The target is a glutaredoxin domain-containing protein from Siovirus.

Target sequence: MQKYTMLTQDNCKYCVAAEGLLASHGHEVDKYDVHDPEVALLVKMLKKTNTVPQLYGPDGQFIGGYTELKEYLNDSST

Starting minibinder: SEEEVEEIRRRIRLFRIVMGNAIEEFAPEAKERGEFTPEERELFERYAEVLDRALRLAPSDGDDEELKKTFEELKRVFERIAEALEKRFNQ

Backbone model:
Amino acid sequence: MQKYTMLTQDNCKYCVAAEGLLASHGHEVDKYDVHDPEVALLVKMLKKTNTVPQLYGPDGQFIGGYTELKEYLNDSST
Amino acid sequence: SEEEVEEIRRRIRLFRIVMGNAIEEFAPEAKERGEFTPEERELFERYAEVLDRALRLAPSDGDDEELKKTFEELKRVFERIAEALEKRFNQ
């Protein structure tokens, strides 16, 4: 069990899919809404793209979006 | 109060991710545009030091006031970093 980090927003089906994919591998995720004023500056600094989801691994390494997460999880499981 | 401390812990983990990714994102660009200034390096060093202290305090539930104080300092240092980077890369 490891904890990932995801930048999200409302009405994001791939964010829901990414969370479900992590859960199916037994992983937790800290979610941060890109529009949340409490974390806006951190999220602005962190954003790699203008899209969500944006996934970061347990060590803080940028993974990418949903497609990249799926590839990452398959590779790390070996 | 426990809820407040847990939210601080979550935010400290986010600061850790920003620290690693902000540095890695800008390192190749810094080579092309010149090195970071001594002031910028000092800010990154302070950020790393304050963040390390926050990460050591976050698992403990015995010193919530020091954790909150350290978190406030972390936020202040990060704001200075963000201002410096905006001037450097987003004019």

All structures and binding effects here are computed predictions that experiments would have to confirm.

What happens when the binder's first helix takes Arg13 to Phe, Leu14 to Ile and Ile17 to Leu? The design ranks worse than the parent sequence, the best so far, which is replaced only when outranked. Arg13's salt bridge to target Asp30 is removed and two nonpolar contact residues are reshaped, but no reliable complex emerges to show which matters.

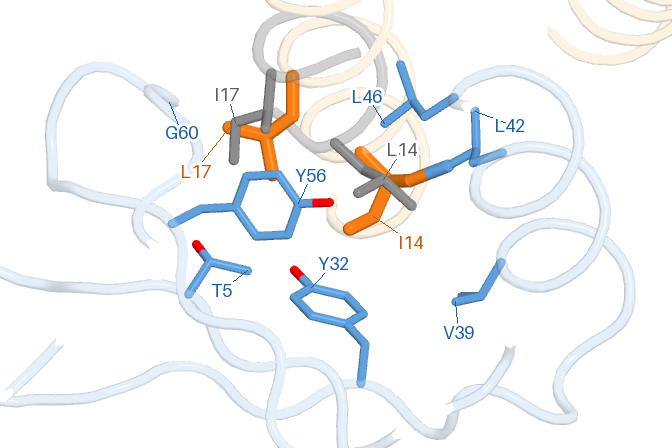
Ile17 to Leu and Leu14 to Ile, old side chains gray and new orange, with target residues including Tyr32, Leu42 and Tyr56 in blue. Throughout, dashed lines are the polar contacts of just the one model drawn; the discussion ignores those that don't recur across predictions.

How do Arg10 to Tyr, Arg13 to Tyr and Val18 to Leu fare? The calculation disfavors them and cannot place the binder with confidence. Both arginines pair with target Asp30 in the parent sequence, so removing both charges may be costly.

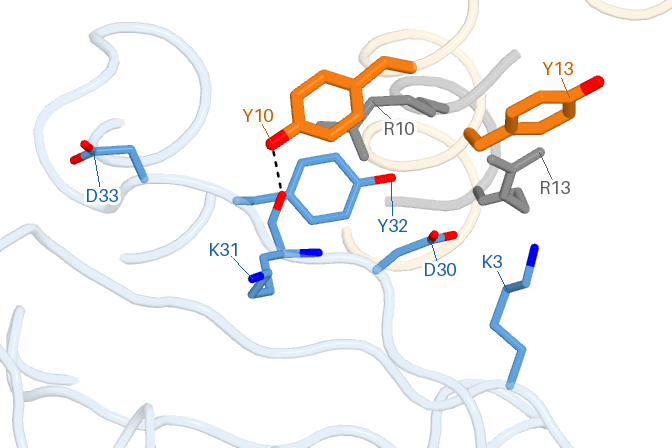
Arg10 to Tyr and Arg13 to Tyr near target Asp30, Lys31 and Tyr32.

What about Leu14 to Tyr, Glu25 to Leu and Ile81 to Leu? This design ranks far worse, and its binding geometry is uncertain. Leu14 normally nestles against target Tyr32, Val39 and Leu42, where a larger, hydroxyl-bearing ring may fit poorly.

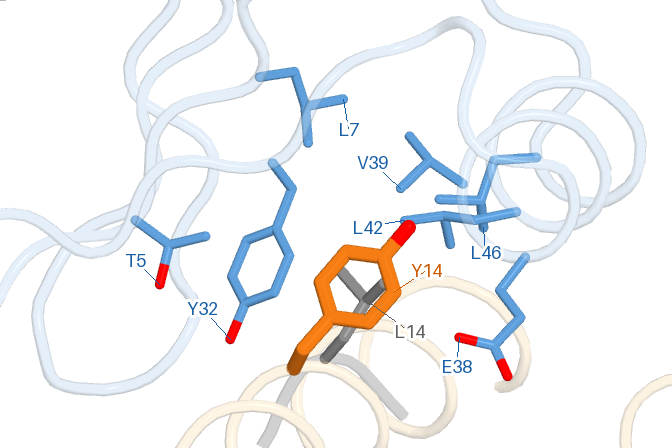
Leu14 to Tyr among target Tyr32, Val39 and Leu42.

What do Arg11 to Lys and Lys68 to Ile do? The ranking is about unchanged. Lysine keeps the positive charge and the salt bridge to target Glu38, while position 68, in the third helix, has no lasting target contact either way.

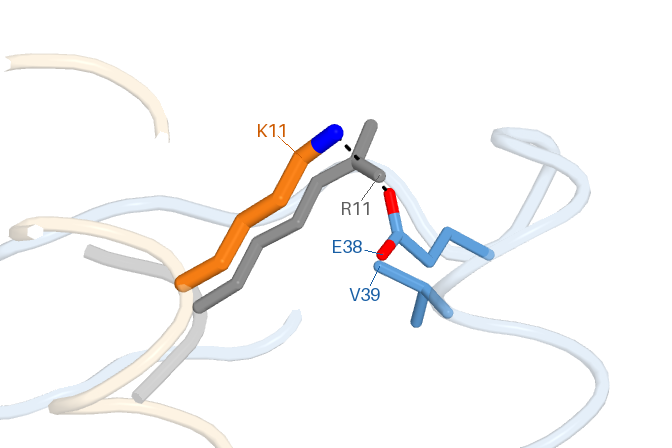
Arg11 to Lys beside target Glu38 and Val39.

How does Arg11 to Tyr with Leu14 to Arg compare? The pair is expected to hurt greatly. No dependable complex is predicted, but the edits remove the salt bridge to target Glu38 and put a charge where leucine meets a nonpolar patch.

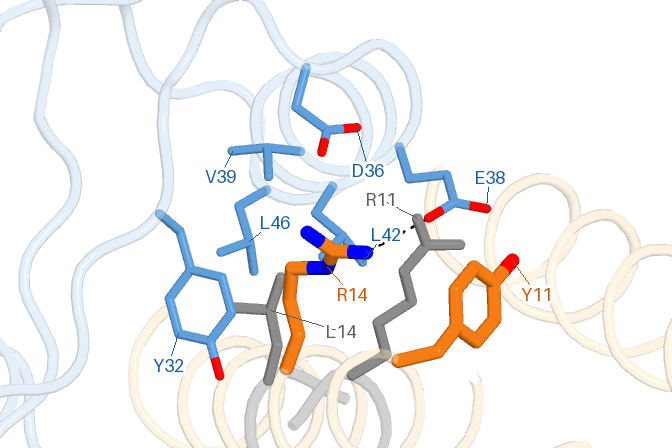
Leu14 to Arg and Arg11 to Tyr near target Tyr32, Glu38 and Leu42.

What follows from Phe15 to Ser, Val18 to Ser and Phe78 to Lys? The design ranks worse, with its placement unresolved. The original side chains together cover target Leu41, Leu42, Met45 and Leu46, a greasy helical surface that polar replacements probably shield less well.

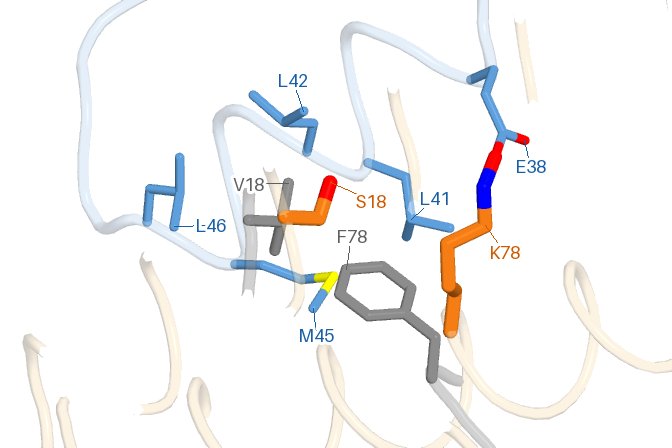
Phe78 to Lys and Val18 to Ser by target Leu41, Leu42, Met45 and Leu46.

Where do Arg10 to Met and Arg11 to Tyr rank? They come out about level with the parent sequence. Met10 rests against target Asp30 and Tyr32, while Tyr11 hydrogen-bonds to target Glu38 and touches Val39, perhaps offsetting the lost salt bridges. Tolerance of Tyr11 points to Arg14 as the problem in the earlier pair.

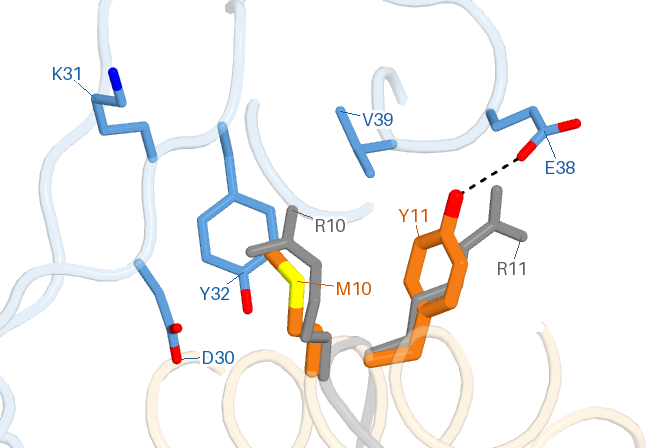
Arg10 to Met and Arg11 to Tyr with target Asp30, Tyr32 and Glu38.

What comes of Glu25 to Trp, Ala82 to Phe and Leu85 to Gln? The calculation shows no real preference. Gln85 lets go of target Met45, but both new rings reach it, and binder Glu24 takes over Glu25's salt bridge to target Lys48. Gains and losses may cancel.

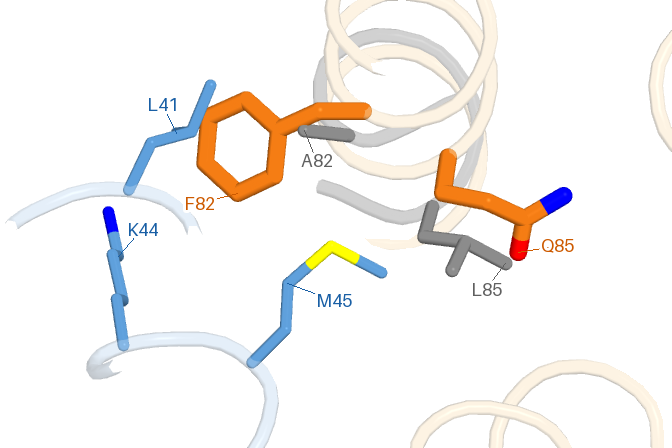
Ala82 to Phe and Leu85 to Gln beside target Leu41, Lys44 and Met45.

How do Ala22 to Ile, Phe71 to Arg and Phe89 to Arg fare? The design ranks better and becomes the parent sequence. Ile22 settles against target Met45, which alanine only grazes. In the third helix, neither phenylalanine steadily engages the target, whereas Arg71 forms a salt bridge with target Glu38 and Arg89 hydrogen-bonds to the target's Met45 backbone, despite lying near its positive Lys47. Any of these could contribute.

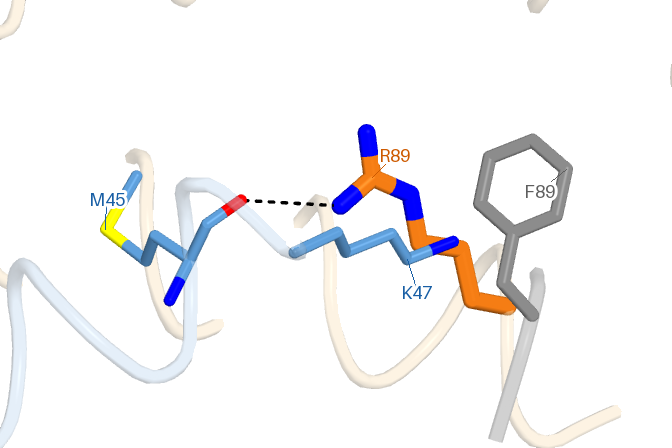
Phe89 to Arg with target Met45 and Lys47.

What is the effect of Arg10 to Glu with Phe78 to Leu? They are expected to hurt. Position 10 loses its hydrogen bond to the target's Lys31 backbone, and its new charge may repel target Asp30. The smaller Leu78 keeps target Leu42 but gives up Leu41 and Met45.

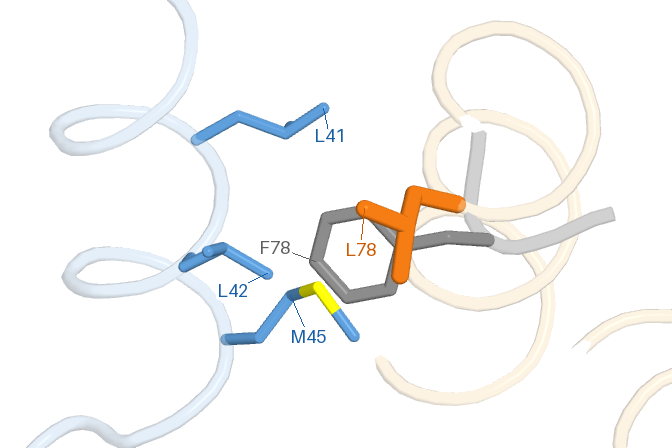
Phe78 to Leu facing target Leu41, Leu42 and Met45.

What about Val18 to Leu, Phe78 to Ile and Arg89 to Gln? The calculation strongly favors them, and all are carried forward. Where Val18 touches only target Leu42, the longer leucine also reaches Leu7, Leu46 and Tyr56, and binder Met19 and Ile22 gain nonpolar contacts too. Ile78 now only brushes the target and Gln89 disengages, so fuller packing along the first helix is the likeliest explanation.

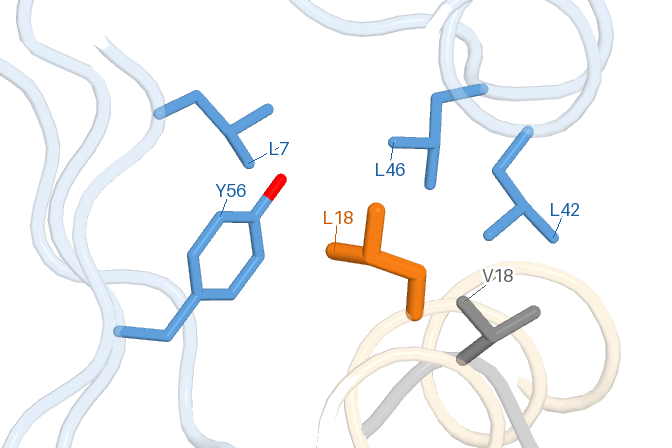
Val18 to Leu among target Leu7, Leu42, Leu46 and Tyr56.

Where does a design with Ile17 to Gln, Leu18 to Trp and Glu79 to Leu land? It ranks far worse and yields no trustworthy complex. Tryptophan may overfill the space leucine occupies, while glutamine puts a polar group where Ile17 meets target Thr5 and Tyr56.

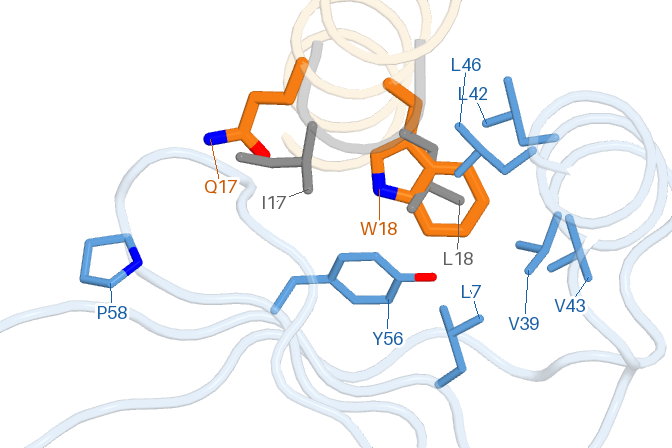
Leu18 to Trp and Ile17 to Gln near target Leu42, Leu46 and Tyr56.

What do Arg10 to His, Ala27 to Lys and Gln89 to Arg do? The ranking hardly moves. His10 still lies against target Asp30 and Tyr32, without the salt bridge, and Lys27 finds no steady partner. Arg89 regains its hydrogen bond to target Met45, perhaps an even trade.

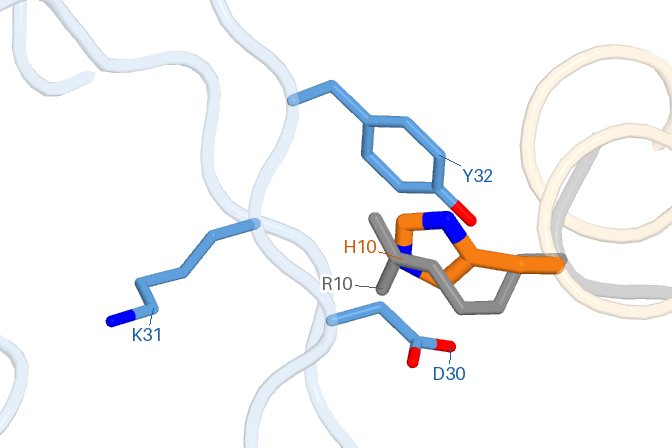
Arg10 to His beside target Asp30, Lys31 and Tyr32.

How do Arg13 to Asn, Leu14 to Ile and Ile22 to Met compare? They are disfavored by the calculation. Asn13 cannot keep the salt bridge to target Asp30, Ile14 loses target Leu42, and Met22 holds target Met45 but not Leu42 or Leu46. Shape may matter here as well as hydrophobicity.

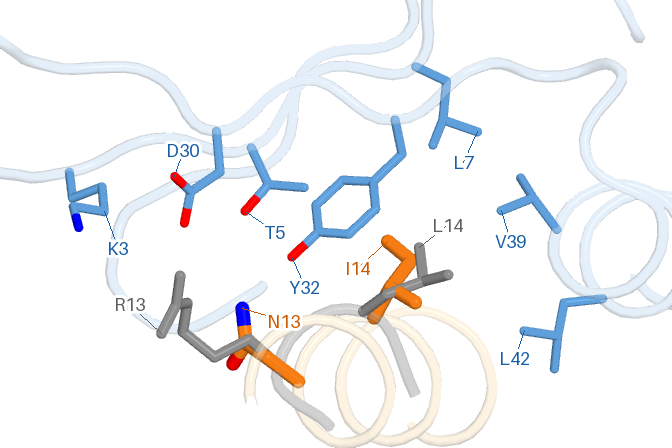
Leu14 to Ile and Arg13 to Asn with target Asp30, Tyr32 and Leu42.

What follows from Ile17 to Gln with Glu25 to Tyr? The design ranks far worse. Gln17 exchanges packing against target Thr5, Tyr56 and Gly60 for a hydrogen bond to that glycine's backbone. Tyr25 still touches target Lys47 but loses the hydrogen bond there, the Leu46 contact and the Lys48 salt bridge. Both designs containing Gln17 fall sharply, suggesting a preference for a nonpolar residue, though neither isolates it.

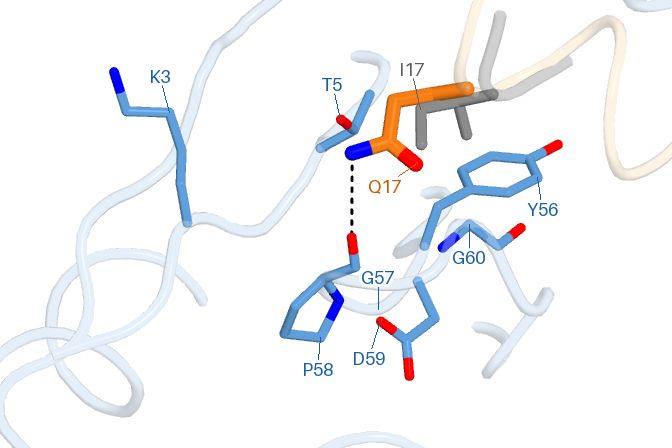
Ile17 to Gln near target Thr5, Tyr56 and Gly60.

What comes of Phe15 to His, Phe26 to Tyr and Glu29 to Gln? These edits are expected to hurt. His15 hydrogen-bonds to target Glu38 and Tyr26 stays against target Lys47, but neutral Gln29 loses the salt bridge to that lysine. Binder Met19 and Ile22 also slip off target Leu42, which may add to the cost.

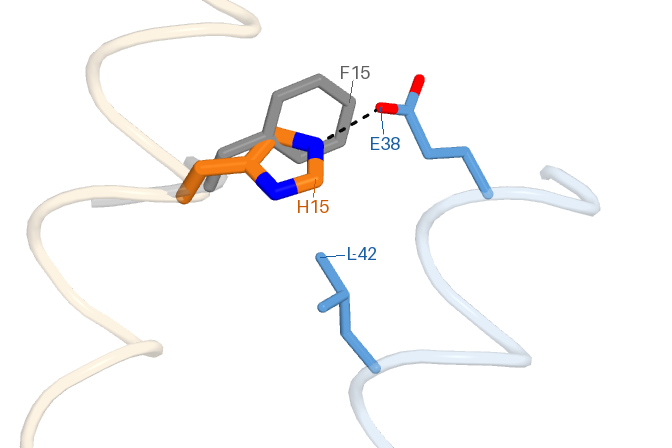
Phe15 to His beside target Glu38 and Leu42.

How does Leu14 to Phe with Ala82 to Phe fare? The design ranks worse. Phe14 adds target Leu7 and Val39 to its contacts as binder Leu18 loses Leu7, and Phe82 trades target Leu41 for Lys44. Crowding is possible, but the contacts do not clearly explain the result.

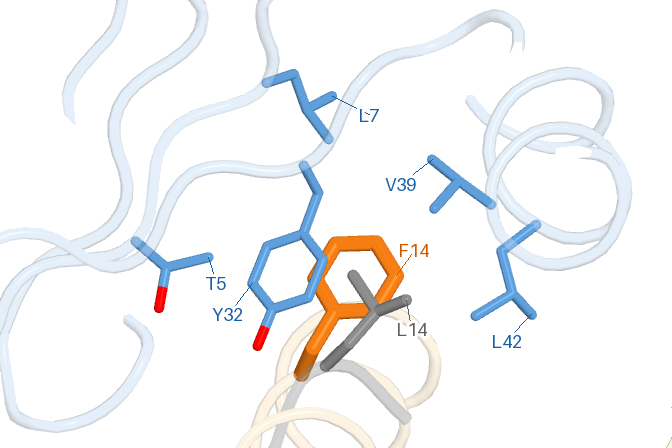
Leu14 to Phe among target Leu7, Tyr32, Val39 and Leu42.

What is the effect of Arg11 to Tyr with Glu25 to Leu? The calculation favors the pair, and both are kept. Tyr11 replaces salt bridges to target Asp36 and Glu38 with packing against Tyr32 and Asp36 and a hydrogen bond to the latter. Leu25 gives up its polar bonds but stays against target Leu46 and Lys47. Exposed salt bridges compete with water, so packing may be worth more here, although neither edit is tested alone.

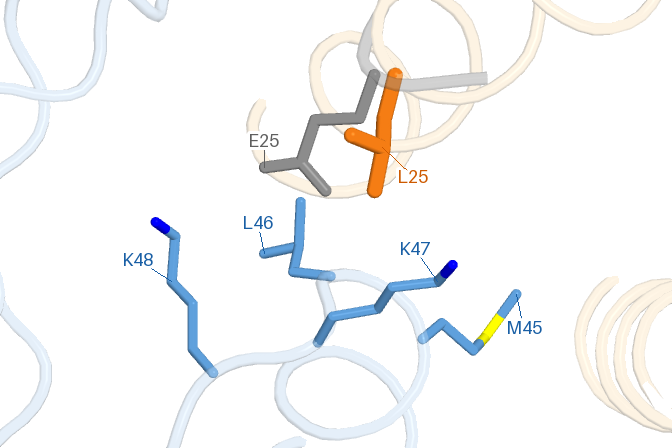
Glu25 to Leu near target Leu46, Lys47 and Lys48.

This design is the best overall and ranks far better than the start: SEEEVEEIRRYIRLFRILMGNIIELFAPEAKERGEFTPEERELFERYAEVLDRALRLAPSDGDDEELKKTREELKRVIERIAEALEKRQNQ

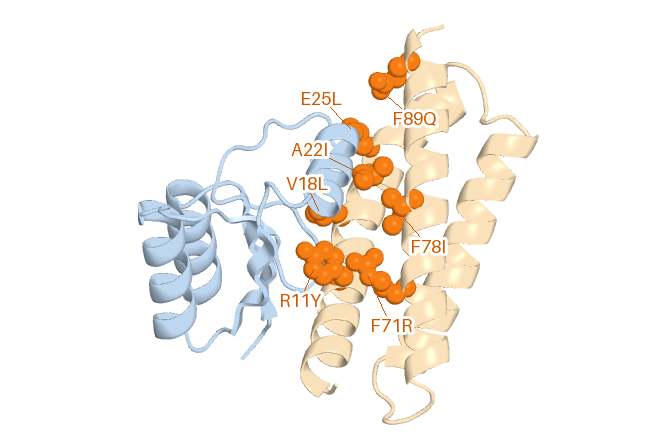
The final complex, with the target pale blue, the binder pale orange and side chains that differ from the start as orange spheres.

The predictions favor a binder that covers target Leu42, Met45, Leu46 and Tyr56 with well-fitted nonpolar side chains. The first helix supplies most of them: Leu14, Ile17, Leu18 and Ile22, supported by Phe15, Met19 and Leu25. Around this core, the favored design pairs Arg13 with target Asp30 and Arg71 with target Glu38, and hydrogen-bonds Tyr11 to target Asp36 and Asn21 to the target's Gly60 backbone. Binder position 10 appears to accept Arg, Met or His against target Tyr32.

Judging from edits made in combination, the predictions favor avoiding charge, rings or isoleucine at binder position 14, glutamine at 17, serine or tryptophan at 18, an acid at 10, and loss of the arginine at 13.